Engineer: The target is bacterial ferrous iron transport protein A.

Target sequence: MDSILPTTGTTARVKGYARGDRAGRERLLTMGLTPGTELTVTRVAPMGDPIEIHVRGFALSLRKDEFALLTLEAADQ

Starting antibody Fv: VH: QVQLVQSGAEVKKPGSSVKVSCKASGGTFYKLAIHWVRQAPGQGLEWIGRIILIIDTINYNQKFKGRATITADKSTSTAYMELSSLRSEDTAVYYCARMIHFLLGPRNYWGQGTLVTVSS VL: QIQLTQSPSSLSASVGDRVTITCSASSSVMYVYWYQQKPGKAPKAWIYYTSNLASGVPSRFSGSGSGTDYTLTISSLQPEDFATYYCQQDDGESVTFGGGTKVEIK

Co-folded model of the target and the binder:
Amino acid sequence: MDSILPTTGTTARVKGYARGDRAGRERLLTMGLTPGTELTVTRVAPMGDPIEIHVRGFALSLRKDEFALLTLEAADQ
Amino acid sequence: QVQLVQSGAEVKKPGSSVKVSCKASGGTFYKLAIHWVRQAPGQGLEWIGRIILIIDTINYNQKFKGRATITADKSTSTAYMELSSLRSEDTAVYYCARMIHFLLGPRNYWGQGTLVTVSS
Amino acid sequence: QIQLTQSPSSLSASVGDRVTITCSASSSVMYVYWYQQKPGKAPKAWIYYTSNLASGVPSRFSGSGSGTDYTLTISSLQPEDFATYYCQQDDGESVTFGGGTKVEIK
Repeated sequence: MDSILPTTGTTARVKGYARGDRAGRERLLTMGLTPGTELTVTRVAPMGDPIEIHVRGFALSLRKDEFALLTLEAADQ
Repeated sequence: QVQLVQSGAEVKKPGSSVKVSCKASGGTFYKLAIHWVRQAPGQGLEWIGRIILIIDTINYNQKFKGRATITADKSTSTAYMELSSLRSEDTAVYYCARMIHFLLGPRNYWGQGTLVTVSS
Repeated sequence: QIQLTQSPSSLSASVGDRVTITCSASSSVMYVYWYQQKPGKAPKAWIYYTSNLASGVPSRFSGSGSGTDYTLTISSLQPEDFATYYCQQDDGESVTFGGGTKVEIK
């Protein structure tokens, strides 16, 4: 499955993580991107990387392959 | 689902200002990004700017910096766009819009539009 | 700021014709979005992420492209396809629209 880059200004909720990358999942958990956490995409750089998100009052910058590990649902509807 | 309802048409003189409102209903306003787009008669779409409400970040088209002011009132779920120093070239339909969401696909919503006429 | 140039600015075609509209970006973008607008109405999302059809869009529409060059194609033009089509990009800083392509039925 090809990853989909997010659109700026959208809010999503973490449902879980893609299979097959335990180390990547652990890094996302350490960043506080746990199931149920809401994030807002605040910037996507022109080449699609990095992706800046707002979560729990602060900004995080993710590589697109890190963002792609998140399983998300819309949270601004 | 979110619906966007805009204020009514306005007739303005050159040099004055106009403030168009956009009330969102049926959702979580503070989680939205609201865009402003205008269309002069017979012309194309022109992006004015957007506000990302959760962080109160506003991005403007450089063409409108210094004249356009985008604000929001979270208590009334209403976004505003004010354009100052109006000229006849600012005659247009002004839209507020929610652009395409990567998880919802094509569920973008546009307000009904607000005609602003600038004439002497 | 990235400029989007649409071509042609207008066209006239017969029912059943294949129609292709182009959108060229001044520098690379990841995706373009397409909108259909009928006279007197707000634009409608038509194609998103370059190639995905919005709900209710007939399968005769398709989108393609990458980098700076993108297209919207109507494989067999129908009378209800009379409209103006706009491409759009969002580079994270600003949004730009193409100038529009007006499609008229002969």

Analyst: Every structure and binding outcome here is a computational prediction, not an assay result.

Engineer: Numbering each chain sequentially, with H: for heavy, L: for light and no prefix for the target, what does H:Lys31→Leu in CDR-H1 do?

Analyst: The mutant is predicted to bind far worse than the starting design, our reference. The lysine forms a salt bridge with Glu38, hydrogen-bonds to Thr11 and the Ala75 backbone, and rests against Thr11 and Asp76. Leucine's lack of a charged tip may be the problem, but the mutant cannot be placed reliably, so its contacts are unknown.

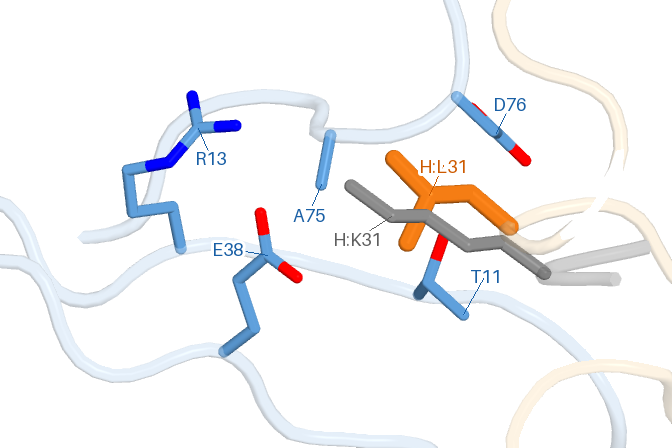
H:Lys31→Leu, with the old side chain gray, the new one orange, and target residues Thr11, Arg13, Glu38, Ala75 and Asp76 blue. In every panel, a dashed line is a polar contact in that particular model; only those that persist from model to model count as bonds in the text.

Engineer: What about L:Met30→Ala in CDR-L1?

Analyst: Predicted binding is essentially unchanged. Methionine lies against Leu5 and Met47. Alanine keeps Met47 and gains a backbone hydrogen bond with Pro46, while H:Phe102 and L:Tyr49 pick up Leu5, possibly compensating.

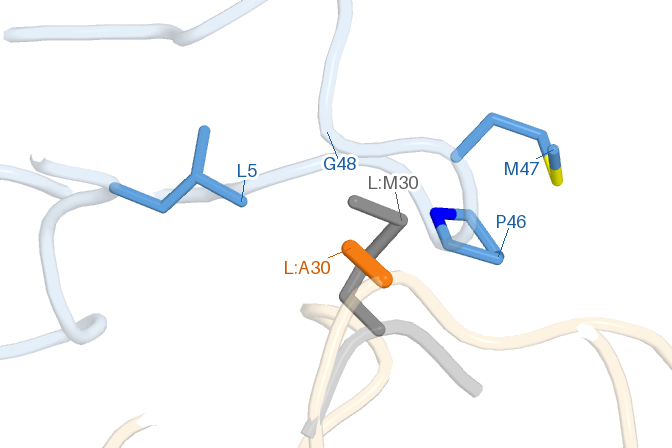
L:Met30→Ala beside target Leu5, Pro46, Met47 and Gly48.

Engineer: And H:Leu103→Trp in CDR-H3?

Analyst: Computed binding stays about level. Tryptophan retains Leu72 but trades Glu73 and Ala74 for Thr10 and Ala12. Its loop neighbours lose hydrogen bonds to Thr7 and Thr11, which new light-chain contacts may offset.

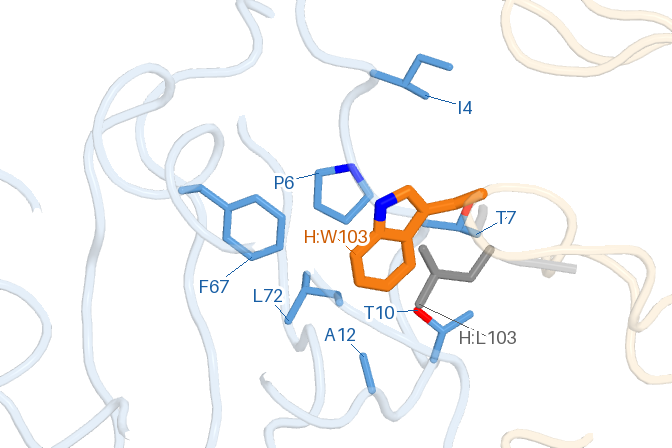
H:Leu103→Trp with target residues including Thr7, Thr10, Ala12 and Leu72.

Engineer: Suppose H:Lys31→His and L:Met30→Phe come together.

Analyst: That mutant underperforms in silico by a wide margin. No dependable bound structure emerges, and the two effects cannot be separated, although the earlier leucine result makes losing the lysine a suspect.

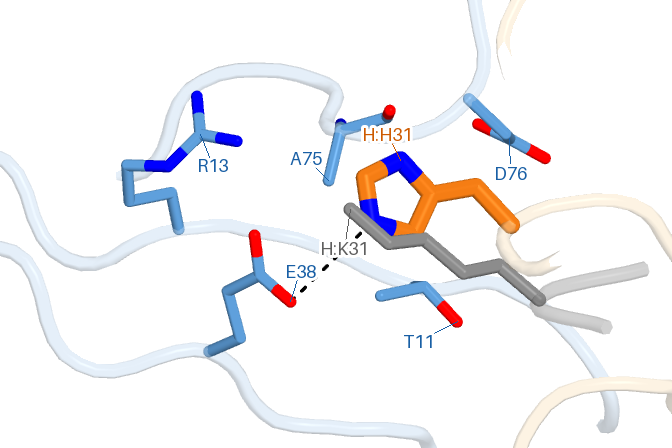
H:Lys31→His with target Thr11, Arg13, Glu38, Ala75 and Asp76.

Engineer: How does H:Leu32→Asp in CDR-H1 fare?

Analyst: It is predicted to bind about as well as the reference. Leucine only grazes Gly9 and Asp76. Aspartate hydrogen-bonds to the Thr11 backbone but brings its negative charge near Asp76, and H:Lys31 and H:Arg98 lose some contacts there. The gains and costs appear to cancel.

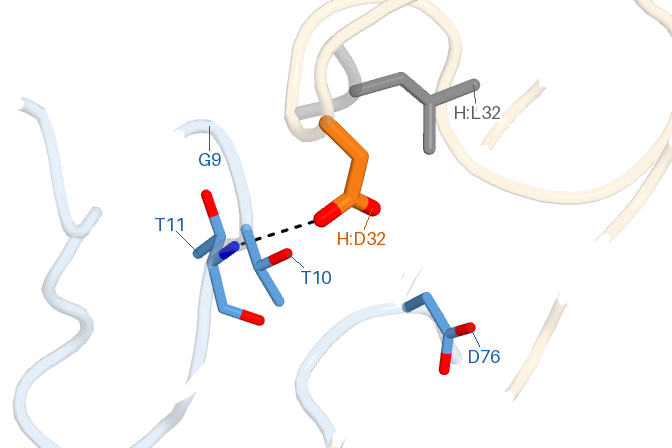
H:Leu32→Asp near target Gly9, Thr10, Thr11 and Asp76.

Engineer: What happens with L:Met30→Tyr?

Analyst: Computed binding hardly moves. Tyrosine keeps Leu5 and Met47, reaches Gly48, and hydrogen-bonds to Lys64 and the Met47 backbone, while H:Leu104 loses Gln77. With alanine also neutral, this position seems tolerant of very different sizes.

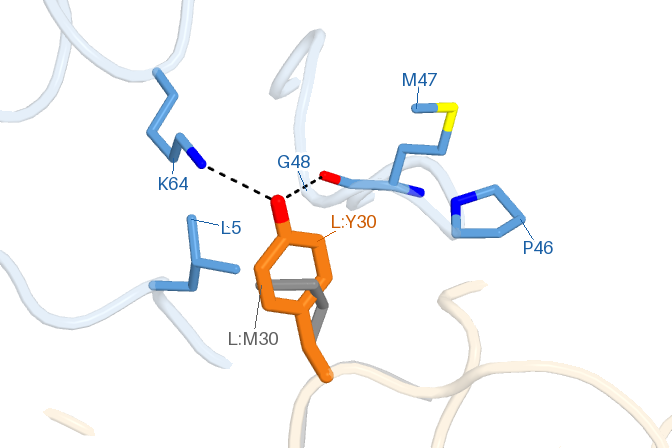
L:Met30→Tyr among target Leu5, Pro46, Met47, Gly48 and Lys64.

Engineer: And H:Ile55→Val in CDR-H2?

Analyst: Predicted binding is improved, and this mutant becomes the reference. Both side chains sit against Thr42 and His54, so the contacts do not explain the gain. Valine, similarly branched but one carbon smaller, may fit this strand surface more comfortably.

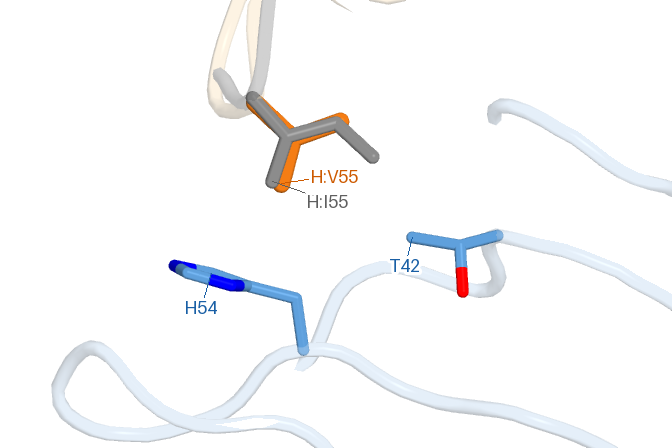
H:Ile55→Val beside target Thr42 and His54.

Engineer: Next door, what does H:Ile54→Thr do?

Analyst: It leaves predicted binding about the same. Isoleucine touches Thr40 and His54, whereas threonine keeps only Thr40 and adds a hydrogen bond to it. That bond may balance the lost packing and some lost contacts with Thr11 elsewhere.

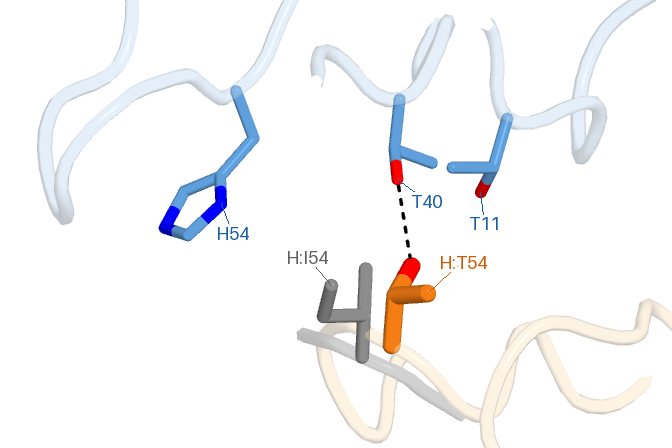
H:Ile54→Thr with target Thr11, Thr40 and His54.

Engineer: What about H:Leu103→Gly together with L:Met30→Ala?

Analyst: The pair outperforms the reference in silico, and both substitutions carry forward. Glycine gives up leucine's contacts with Leu72, Glu73 and Ala74, while H:Phe102 gains Ala12 and Glu73 and a backbone hydrogen bond to Thr7 passes from H:Ile100 to H:His101. Alanine again bonds to Pro46, backbone to backbone. A more flexible CDR-H3 might settle better, but alanine was neutral in an earlier background and glycine never appears alone, so neither gets sole credit.

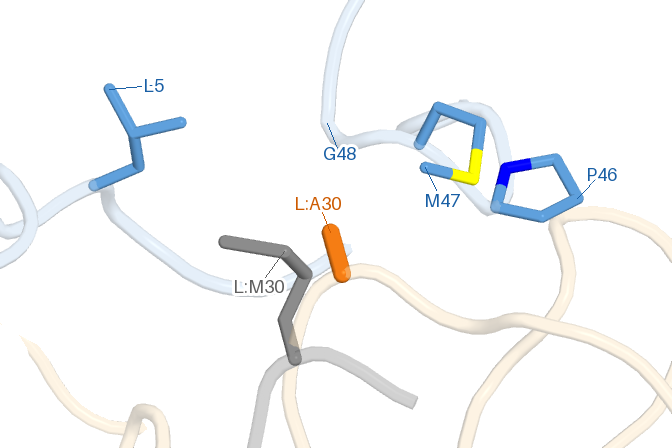
L:Met30→Ala with target Leu5, Pro46, Met47 and Gly48.

Engineer: How does H:Lys31→Asn compare?

Analyst: Computed binding goes down sharply. Asparagine merely brushes Gly9 and Thr11, losing the Glu38 salt bridge and the hydrogen bonds to Thr11 and Ala75. Taken with the leucine and histidine mutants, this suggests the site needs lysine's reach and positive charge, even with Arg13 nearby.

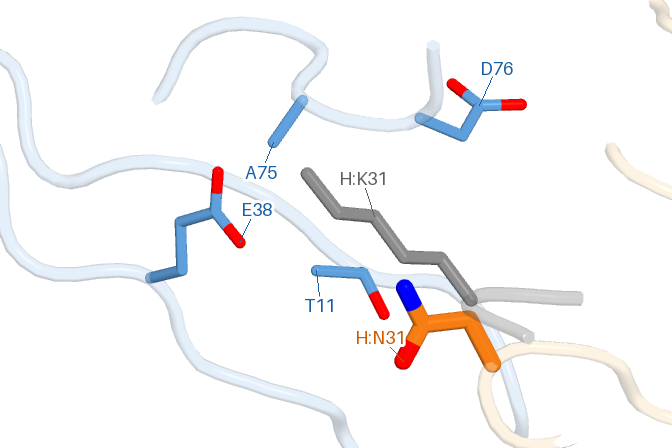
H:Lys31→Asn with target Thr11, Glu38, Ala75 and Asp76.

Engineer: And H:Phe102→Ile in CDR-H3?

Analyst: This mutant is predicted to bind worse. Phenylalanine spans Pro6, Thr10, Ala12 and Leu72 through Ala74, while isoleucine makes no lasting contact. Hydrophobicity alone seems insufficient, and the broad ring is probably what bridges these segments.

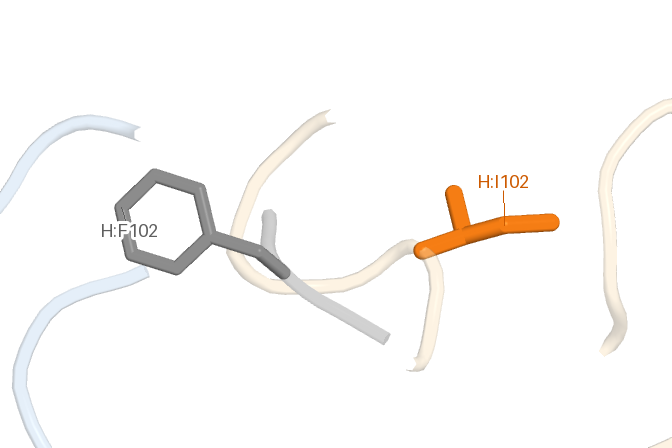
H:Phe102→Ile, with the old binder laid onto the new pose and no target residue close enough to draw.

Engineer: What does the reversal H:Val55→Ile give in this background?

Analyst: Predicted binding is reduced, so valine stays. The partners are again Thr42 and His54, offering no explanation, but the preference for valine now holds in both directions.

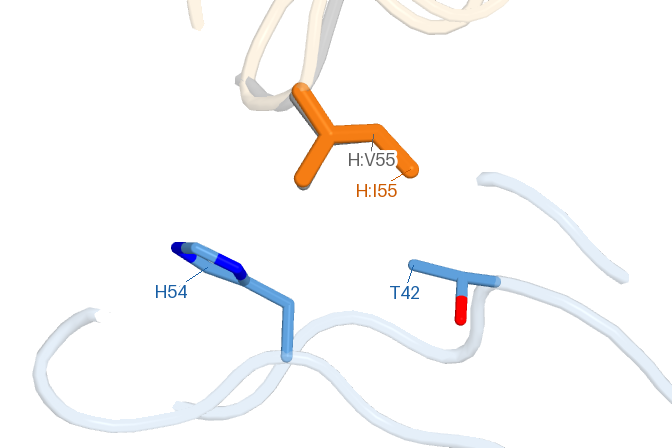
H:Val55→Ile beside target Thr42 and His54.

Engineer: What about L:Glu93→Tyr in CDR-L3?

Analyst: There is no clear change in computed binding. Glutamate's salt bridge with Arg43 gives way to a hydrogen bond and packing against the same arginine, apparently an even exchange.

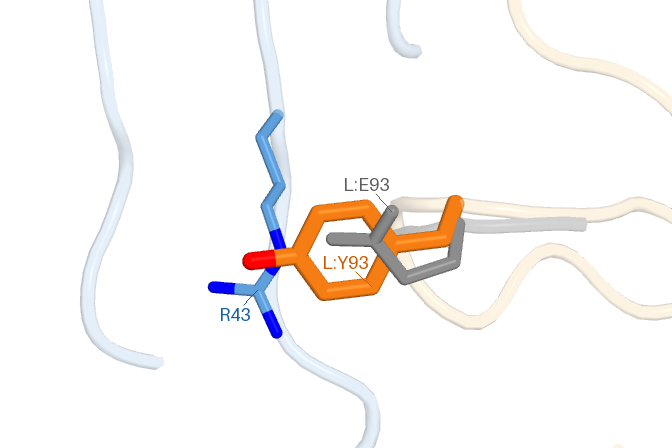
L:Glu93→Tyr beside target Arg43.

Engineer: In the same loop, how does L:Asp91→Gly fare?

Analyst: Computed binding goes up, making this the reference. Aspartate leans on Pro46, while glycine only skims Val44, Ala45 and Pro46. L:Glu93 also loses its Arg43 salt bridge, and H:Phe102 loses Glu73. These losses do not explain the gain, though removing a charge from beside a nonpolar patch, or freeing the backbone, could.

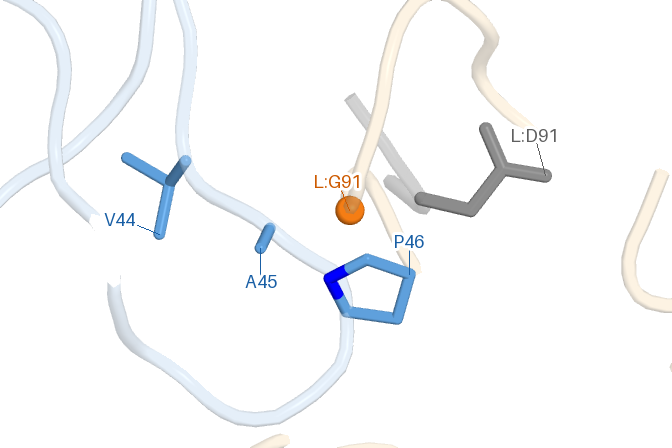
L:Asp91→Gly near target Val44, Ala45 and Pro46.

Engineer: And H:Leu32→Arg in CDR-H1?

Analyst: It underperforms the reference in silico. Where leucine scarcely reaches Asp76, arginine forms a salt bridge with it and touches Thr10. However, H:Arg98 loses its own bridge to Asp76, and H:Ile52 loses Thr42. The new arginine may simply displace an existing partner, whose bridge survives with aspartate at this position.

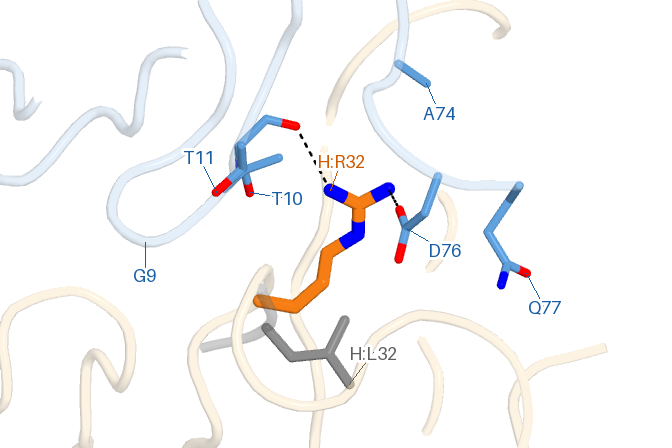
H:Leu32→Arg with target residues including Thr10, Thr11 and Asp76.

Engineer: What does H:Thr28→Val, also in CDR-H1, do?

Analyst: Predicted binding is effectively unchanged. Threonine makes only glancing contact with Asp76 and Gln77, whereas valine lies against both and shares a backbone hydrogen bond with Asp76. Extra contact at the very end of the target chain may be worth little.

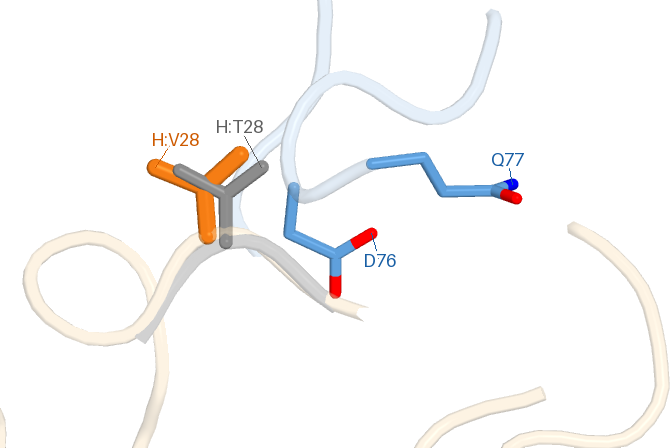
H:Thr28→Val beside target Asp76 and Gln77.

Engineer: How about L:Gly92→Ile in CDR-L3?

Analyst: The mutant is predicted to bind much worse. Glycine's backbone hydrogen-bonds to that of Val44. Isoleucine loses this bond and instead meets Ala45 and Pro46, while the L:Glu93 bridge to Arg43 returns and H:Ile52 loses Thr42. A bulky, branched side chain probably prevents the close backbone approach.

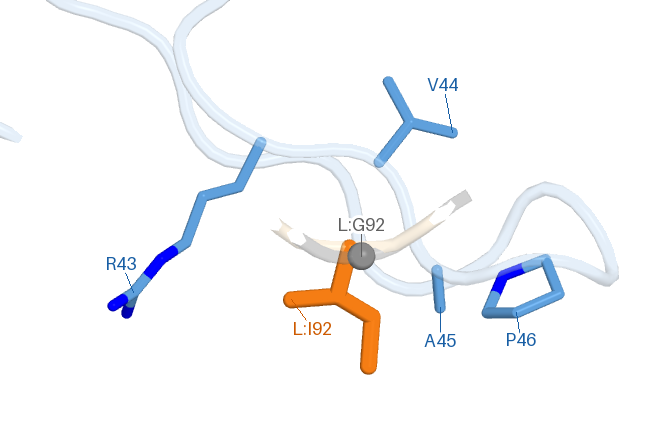
L:Gly92→Ile with target Arg43, Val44, Ala45 and Pro46.

Engineer: Which design is best overall?

Analyst: The one carrying H:Ile55→Val, H:Leu103→Gly, L:Met30→Ala and L:Asp91→Gly. It is predicted to bind far better than the start, with a confidently modelled interface.

Its sequence: VH: QVQLVQSGAEVKKPGSSVKVSCKASGGTFYKLAIHWVRQAPGQGLEWIGRIILIVDTINYNQKFKGRATITADKSTSTAYMELSSLRSEDTAVYYCARMIHFGLGPRNYWGQGTLVTVSS VL: QIQLTQSPSSLSASVGDRVTITCSASSSVAYVYWYQQKPGKAPKAWIYYTSNLASGVPSRFSGSGSGTDYTLTISSLQPEDFATYYCQQDGGESVTFGGGTKVEIK

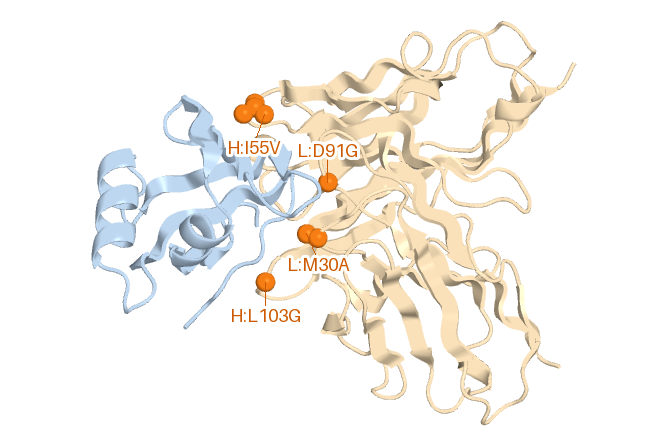
The final complex, with the target pale blue, the binder pale orange and the side chains that differ from the start as orange spheres.

Engineer: So what does this target want from a binder?

Analyst: The predictions favor a long, positive side chain at H:Lys31 to reach Glu38, and glycine at L:Gly92 for the backbone bond with Val44. They also favor the aromatic H:Phe102 over isoleucine, although its packing narrows to Thr10 in the final model. There, H:Arg98 and H:Arg107 both pair with Asp76.

Around these anchors, they favor smaller residues: H:Val55 against Thr42 and His54, L:Gly91 near Pro46, and H:Gly103 together with L:Ala30. They argue against replacing the lysine, adding bulk at L:Gly92, or putting a competing arginine in place of H:Leu32. Extra contacts alone are a poor guide here, since every retained substitution makes a side chain smaller.